Reshaping a nanobody interface on a VapC toxin

The target was a VapC family toxin from a type II toxin-antitoxin system of Bacteroidota.

Target sequence: MNYLLDTNILVGYVRDKQFSEKIRKDLNFPNADDLFGISVVSLGELRSLALRRKWGQPKKMDLKSLVEELIILDINSEDIIDKYAEIEAFSQNELAYKPLKTSARNMGKNDLWIAATASVTQAQLVTTDKDFDHLRDYYLDIYFIDVKNY

Starting nanobody: QVQLVESGGGSVQAGGSLRLSCAASGRNFKVYVVAWFRQAPGKERENVAVITPSGRPIYYAESVKGRFTISRDNAKNTVYLQMNSLKPEDTAVYYCAATKILSDYNRLEDAYNYWGQGTQVTVSS

Predicted complex (target, then binder):
């Protein structure tokens, strides 16, 4: 798998035509040669958002069409569970053999699952969020999407 | 939704080879995990092999390791099972199955939502 998309990428894709055009152009998404995935936790967040924001049928169909292009990654894997624990301990600077060089961070729980999944699968994490930056060079290969330039 | 059709079954002498195909119709077959299962008469259905969307095999049953190879051609929407050095105990109906969820449980038949009709393989001594 080449790319793991975080939740904010999928939200932006469904809600903003200029953002979806940037994703299609920058990542050549979708295409025959690359595999794009999401975590099951992102799917849960998107479905919750659709319910809470009372999305109409056009947005629901757009989400369905987007998810049809993606592989879905389960989190019930010993490797992902172990990586989750390691990334959390590292982010809180509680991993003695791998000290964090910046201030400790309290990551969101779903972001921990997404980071662990990207780390174990060795996928590039596609995100608009700098909250993963402390994991660069240790756990993640990050493809940052700058929302200011689309 | 995906529909699956197996082909390539038949009768062969022990020591022979067969290549099964699982042809898919429907959208985006390349994002599916695909497995081969088999069911011999009077036995429970068992997993034979599993392949990821990227074309990486992630499981072979111990009884087929070194003899069977799972592969895929996403341009043709097809997954293959190359069966070499066939034995009479390989006689079964072979099924392909697919799911969009990649997990540690892809060896279990309950992980799969889409199933083909099966193709008979008969290996005589």
């Amino acid at each position: 798998m080449n790319y793991l998309l975080d939740t904010n990428i999928l939200v932006g894709y469904v809600r903003d035509k200029q953002f979806s055009e940037k994703i299609r152009k920058d990542l050549n998404f979708p295409n025959a040669d690359d595999l794009f995935g999401i975590s099951v936790v992102s799917l849960g967040e998107l479905r919750s958002l659709a319910l809470r924001r009372k999305w109409g049928q056009p947005k629901k169909m757009d989400l369905k069409s987007l998810v049809e292009e993606l592989i879905i990654l389960d989190i019930n894997s010993e490797d992902i569970i172990d990586k989750y624990a390691e990334i959390e301990a590292f982010s809180q600077n509680e991993l003695a053999y791998k000290p964090l060089k910046t201030s400790a961070r309290n990551m969101g729980k779903n972001d921990l699952w997404i980071a662990a999944t990207a780390s174990v699968t060795q996928a590039q994490l596609v995100t608009t969020d700098k909250d993963f930056d402390h994991l660069r060079d240790y756990y993640l290969d990050i493809y940052f999407i700058d929302v200011k330039n689309y | 939704q995906v529909q699956l059709v197996e082909s390539g079954g038949g009768s062969v002498q022990a020591g022979g080879s067969l290549r099964l195909s699982c042809a898919a119709s429907g959208r985006n077959f390349k994002v599916y995990v695909v497995a081969w299962f088999r069911q011999a008469p009077g036995k429970e259905r068992e997993n034979v092999a599993v392949i990821t969307p990227s074309g990486r095999p992630i499981y072979y049953a111990e009884s087929v390791k070194g003899r069977f190879t799972i592969s895929r051609d996403n341009a043709k929407n097809t997954v293959y099972l190359q069966m070499n050095s066939l034995k009479p105990e390989d006689t079964a109906v072979y099924y392909c199955a697919a799911t969009k969820i990649l997990s540690d449980y892809n060896r279990l038949e309950d992980a799969y939502n889409y199933w083909g009709q099966g193709t008979q393989v008969t290996v005589s001594s």

Numbering runs sequentially along each chain, with no antibody scheme applied. The target site centred on the strand I71 to L73, with hydrophobic L35 and L70 nearby, acidic E68 and E69 before it, and a polar loop carrying D74, N76 and S77 after it. The nanobody's CDR3 paired with this strand, backbone to backbone, while CDR1 and CDR2 covered the patch around L35. All structures and binding changes here were computed, and none was measured. Each design was made from, and compared with, the best so far, called the working design; swaps always refer to the nanobody.

1. R27S, I101P and Y105F together were predicted to be harmful. They removed R27's salt bridges to target E68 and E69, I101's contact with target I72, and the hydroxyl of Y105, which had hydrogen-bonded to target N76. Proline might also have distorted the strand pairing, but no reliable pose emerged to separate these effects.

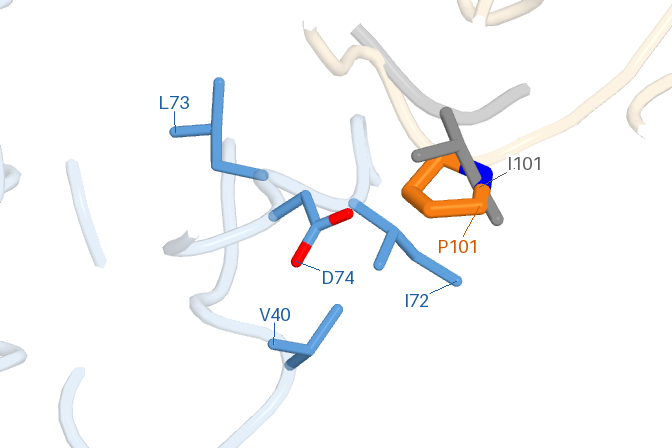
I101P beside target V40, I72, L73 and D74, with the old side chain in gray, the new one in orange and target residues in blue. Only one of the repeated predictions is pictured each time, with dashes for its possible hydrogen bonds; the discussion ignores those that don't recur across predictions.

2. I101N alone underperformed in silico. Isoleucine had rested against target I72, and the asparagine variant could not be placed with confidence. A short amide was probably a poor partner for that hydrocarbon side chain.

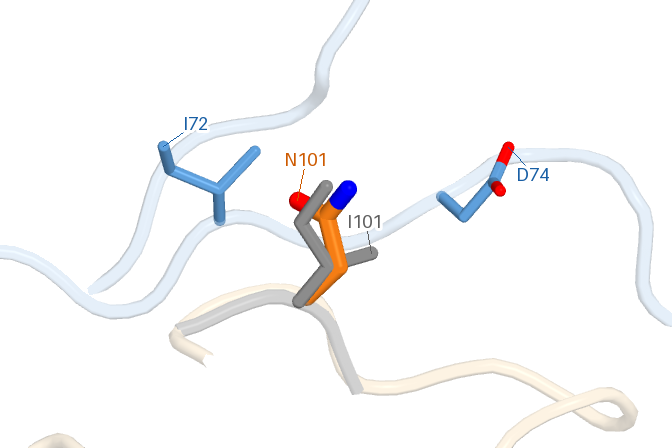
I101N with target I72 and D74.

3. With L102R, the nanobody was predicted to bind more weakly. L102 had lain against target I71 and L73 while its backbone hydrogen-bonded to I72 and D74. The new pose was uncertain, but a long, charged side chain may have been hard to accommodate there.

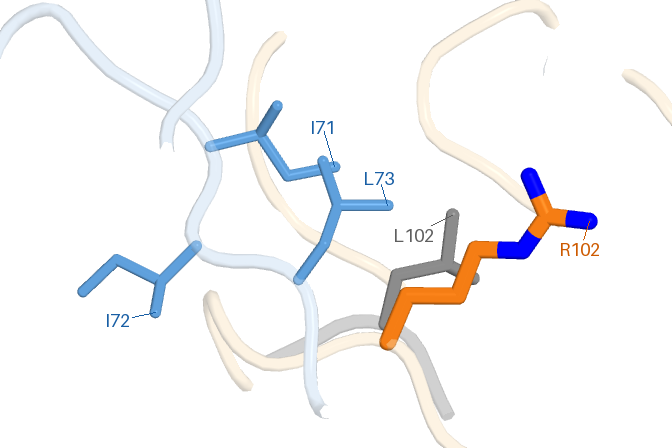
L102R with target I71, I72 and L73.

4. Combining P53L, L102R and Y105F was predicted to be harmful. P53, in CDR2, had touched target L35 and I71, and no dependable pose showed what leucine did instead. Since L102R had already underperformed alone, this said little about the other swaps.

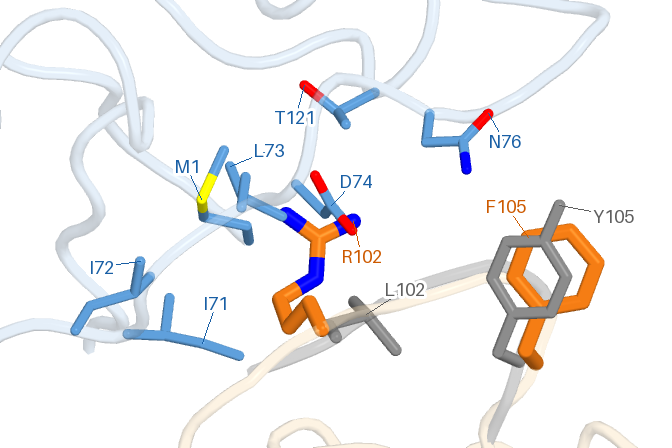
L102R and Y105F, laid onto the earlier design's pose, near target I71 to D74 and N76.

5. L102A underperformed in silico, leaving the binding mode unresolved. Alanine could in principle make the same backbone bonds, so the loss suggested that side-chain bulk beside target I71 and L73 also mattered.

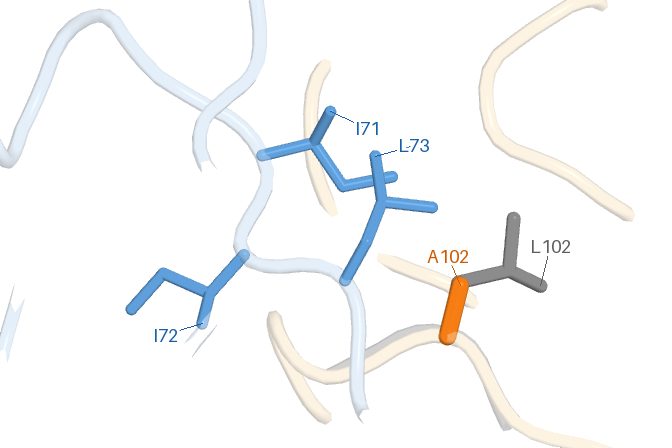
L102A with target I71, I72 and L73.

6. The design carrying P53R, I101V and D104P was predicted to bind more weakly. It put a charge where proline had met target L35 and I71, shortened the side chain against I72, and stiffened the loop where D104 had touched S77. Without a trustworthy pose, none could be singled out.

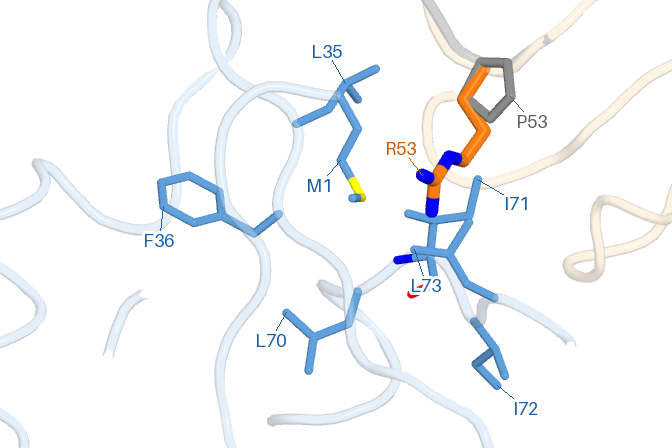
P53R, laid onto the earlier design's pose, near target L35, L70 and I71.

7. I101T, L108I and N113D were predicted to be harmful as a set. Only I101 had made a persistent target contact, with I72. Threonine offered less hydrophobic surface, though the other swaps could have affected the shape of CDR3; the complex was too uncertain to tell.

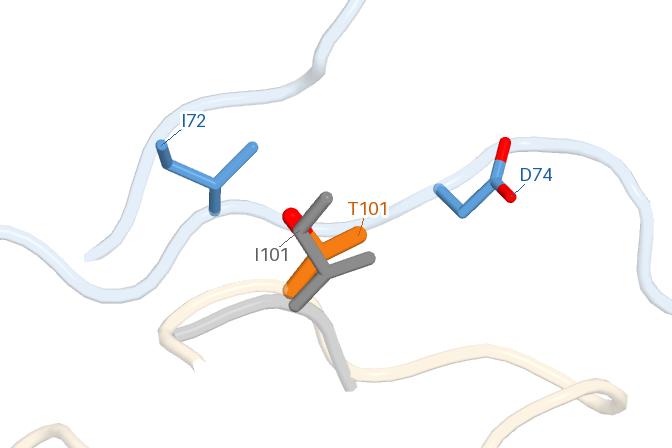
I101T with target I72 and D74.

8. R56G, I101T and D104G were together predicted to be harmless, with no real gain, so the working design stayed. Position 56 made no lasting contact either way, and T101 only grazed target I72 and D74. G104 gave up the contact with target S77 but formed a backbone hydrogen bond with N76, possibly offsetting the thinner packing.

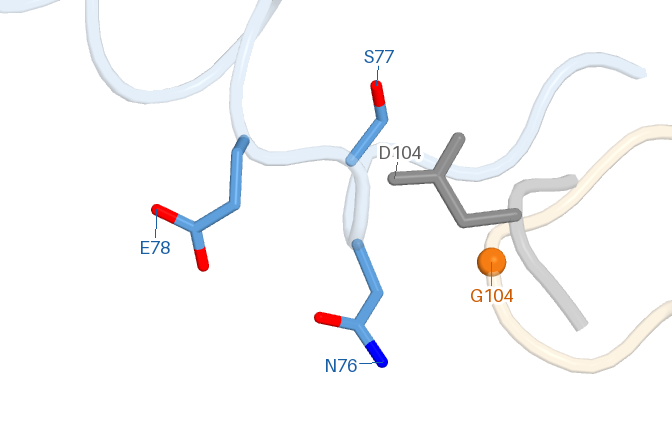
D104G with target N76, S77 and E78.

9. N28K, P53H and S54V underperformed in silico. N28 had hydrogen-bonded to target E69 and the backbone of E68, P53 had met L35 and I71, and S54 had brushed L35. Lysine might have seemed suited to the glutamates, but this combination gave no credible pose.

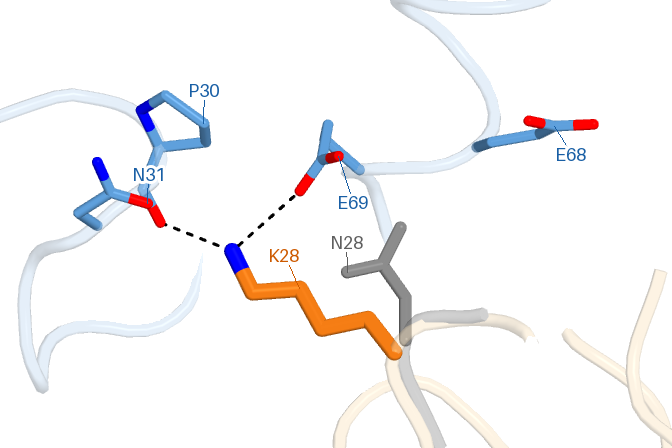
N28K with target P30, N31, E68 and E69.

10. K100R left predicted binding about the same and was not kept. Arginine preserved lysine's hydrogen bonds to the backbone of target V67 and L70, kept the backbone pairing with I72, and added a contact with E68. Either long, basic side chain appeared able to serve those carbonyls.

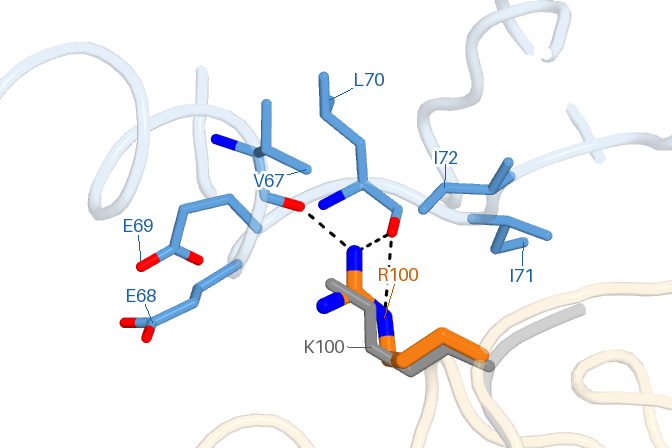
K100R with target V67 to I72.

11. I101M was predicted to be harmless but no better, and was set aside. Methionine kept the hydrophobic contact with target I72 and extended to D74, so a longer, unbranched side chain evidently fitted.

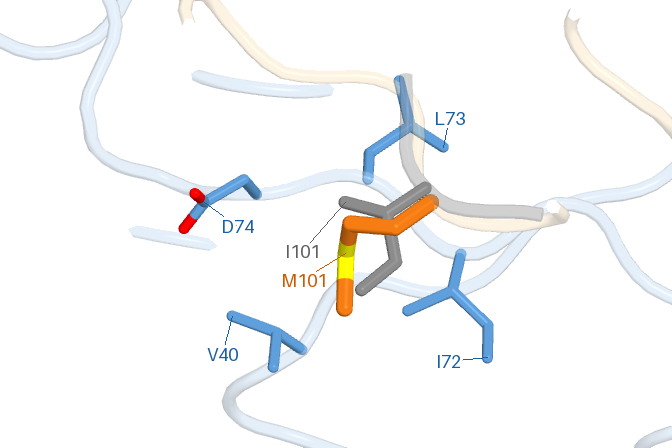
I101M with target V40, I72, L73 and D74.

12. L102Q outperformed the starting nanobody in silico and became the working design. Glutamine kept the backbone bonds to target I72 and D74 but lost leucine's packing against I71 and L73. Nearby, K100 traded its backbone bond with I72 for a packing contact. These changes did not explain the gain, although alongside alanine and arginine the result suggested a preference for a medium-sized, uncharged residue.

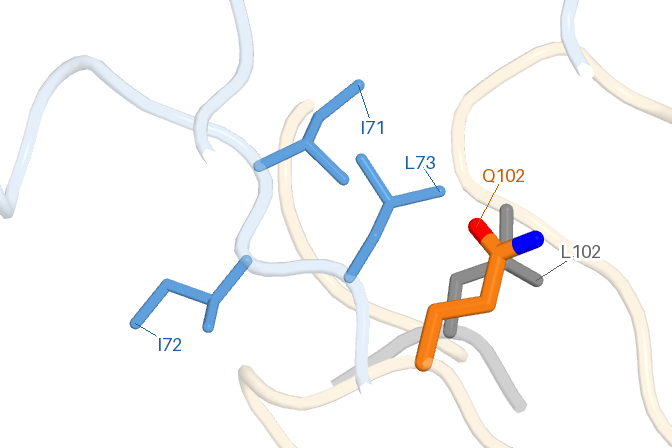
L102Q with target I71, I72 and L73.

13. With K100R, I101M and Y105N, the nanobody was predicted to bind much more tightly, and all three were carried forward. R100 held the bonds to the backbone of target V67 and L70, without lysine's contact with I72. M101 now reached target V40 as well as I72 and D74, and N105 kept a hydrogen bond to N76 without the ring's packing. The first two swaps had been neutral singly, before Q102 was present, and Y105N was not tested alone, so the gain belonged to the combination.

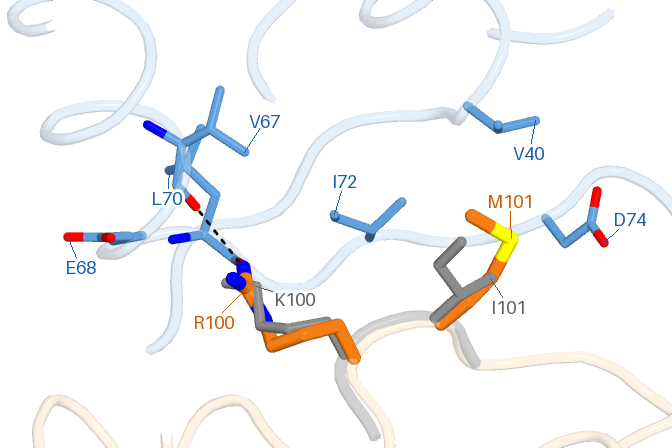
K100R and I101M with target V40, V67, E68, L70, I72 and D74.

14. M101I, Q102L and D104G underperformed the working design in silico. Isoleucine touched only target I72, losing V40 and D74, while leucine regained L73. D104 had by then been contacting target N76, S77 and the backbone of E78, whereas glycine kept just a backbone bond to N76. Undoing two adopted swaps was a plausible cause, though the third could not be excluded.

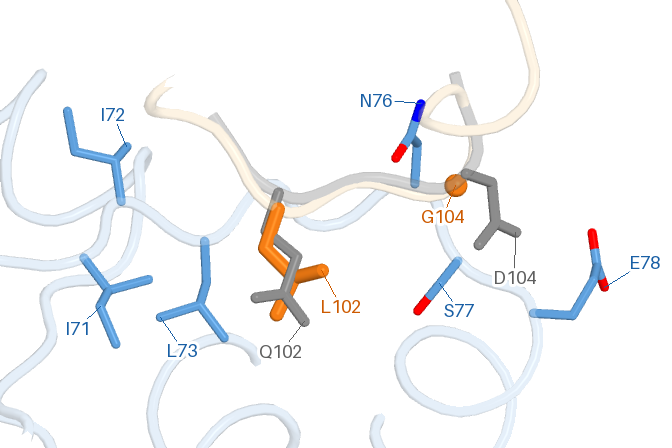
Q102L and D104G with target I71 to L73 and N76 to E78.

15. K30P, S54L and R100K were predicted to be very harmful, and no convincing complex formed in the model. K30 had bonded to the backbone of target N31 and D34 and leaned on L35; proline could donate no such bonds. S54 had only skimmed target M1 and L35, and lysine at 100 had previously bonded to V67 and L70 as arginine did. That made K30P a reasonable but unproven suspect.

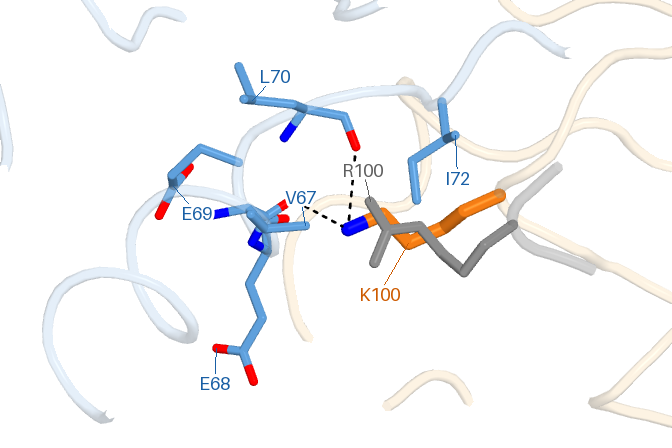
R100K with target V67 to L70 and I72.

16. Far weaker binding was predicted for V31I, S103Y and N105K. V31 had nestled against target L70 and I71, S103 had sat against D74, and N105 had hydrogen-bonded to N76. Every replacement was larger, so crowding was possible, but the pose was too doubtful to confirm it.

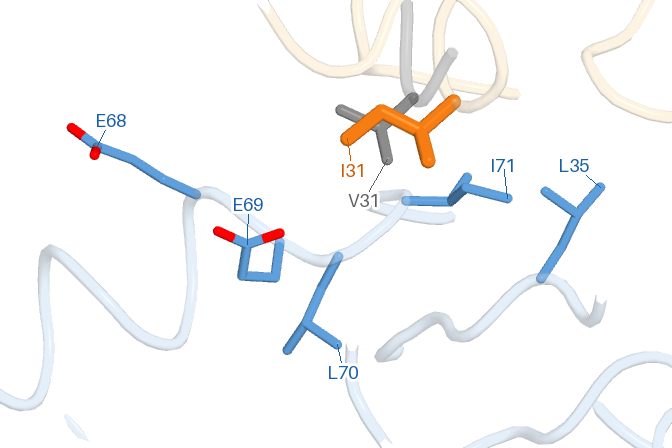
V31I with target L35 and E68 to I71.

17. K30R, D104G and E109V were predicted to be helpful and were adopted. R30 retained the bond to target D34's backbone and the contact with L35, but lost N31. G104 again kept only a backbone bond to target N76, and position 109 remained out of regular contact. Elsewhere, Q102 gained a contact with target L73 and N28 lost its bond to E69. The contacts offered no clear explanation, though removing two negative charges might have helped near an acidic site.

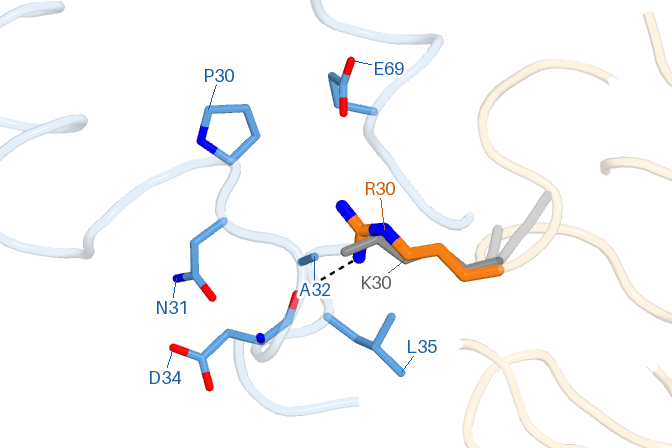
K30R with target P30, N31, A32, D34, L35 and E69.

This last design was the best overall, carrying K30R, K100R, I101M, L102Q, D104G, Y105N and E109V. It had a confidently modelled interface and was predicted to bind far more tightly than the start.

Final nanobody: QVQLVESGGGSVQAGGSLRLSCAASGRNFRVYVVAWFRQAPGKERENVAVITPSGRPIYYAESVKGRFTISRDNAKNTVYLQMNSLKPEDTAVYYCAATRMQSGNNRLVDAYNYWGQGTQVTVSS

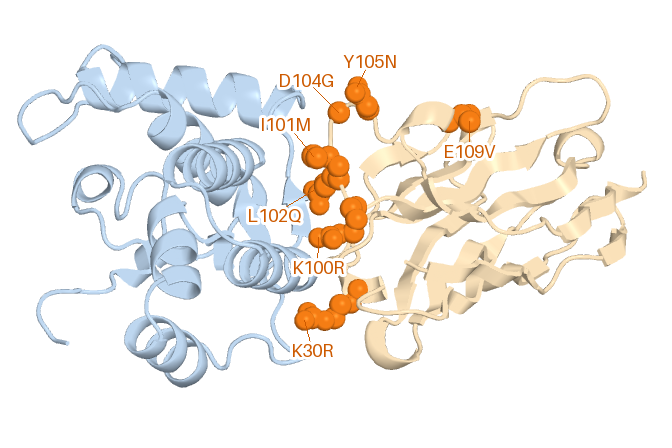
The final complex, with the target in pale blue, the nanobody in pale orange and side chains that differ from the start as orange spheres.

Overall, the predictions favored a CDR3 paired with the target strand through backbone bonds from position 102 to I72 and D74. Glutamine was preferred at 102, with leucine workable. Around it, they favored a long, basic residue at 100 for the backbone of target V67 and L70, and a sizeable hydrophobic one at 101, with methionine spanning target V40, I72 and D74. Compact residues followed: serine at 103 against target D74, then glycine at 104 and asparagine at 105 bonding to N76.

In CDR1 and CDR2, the best design kept N28 for the backbone of target E68, a basic residue at 30 for D34 and L35, and small hydrophobic V31 and P53 against I71. R27's original salt bridges were not part of the final interface. The clearest swaps to avoid, each tested alone, were asparagine at 101 and alanine or arginine at 102. Introducing prolines, replacing P53, and enlarging positions 31 and 103 also fared poorly in the predictions, but only in combinations.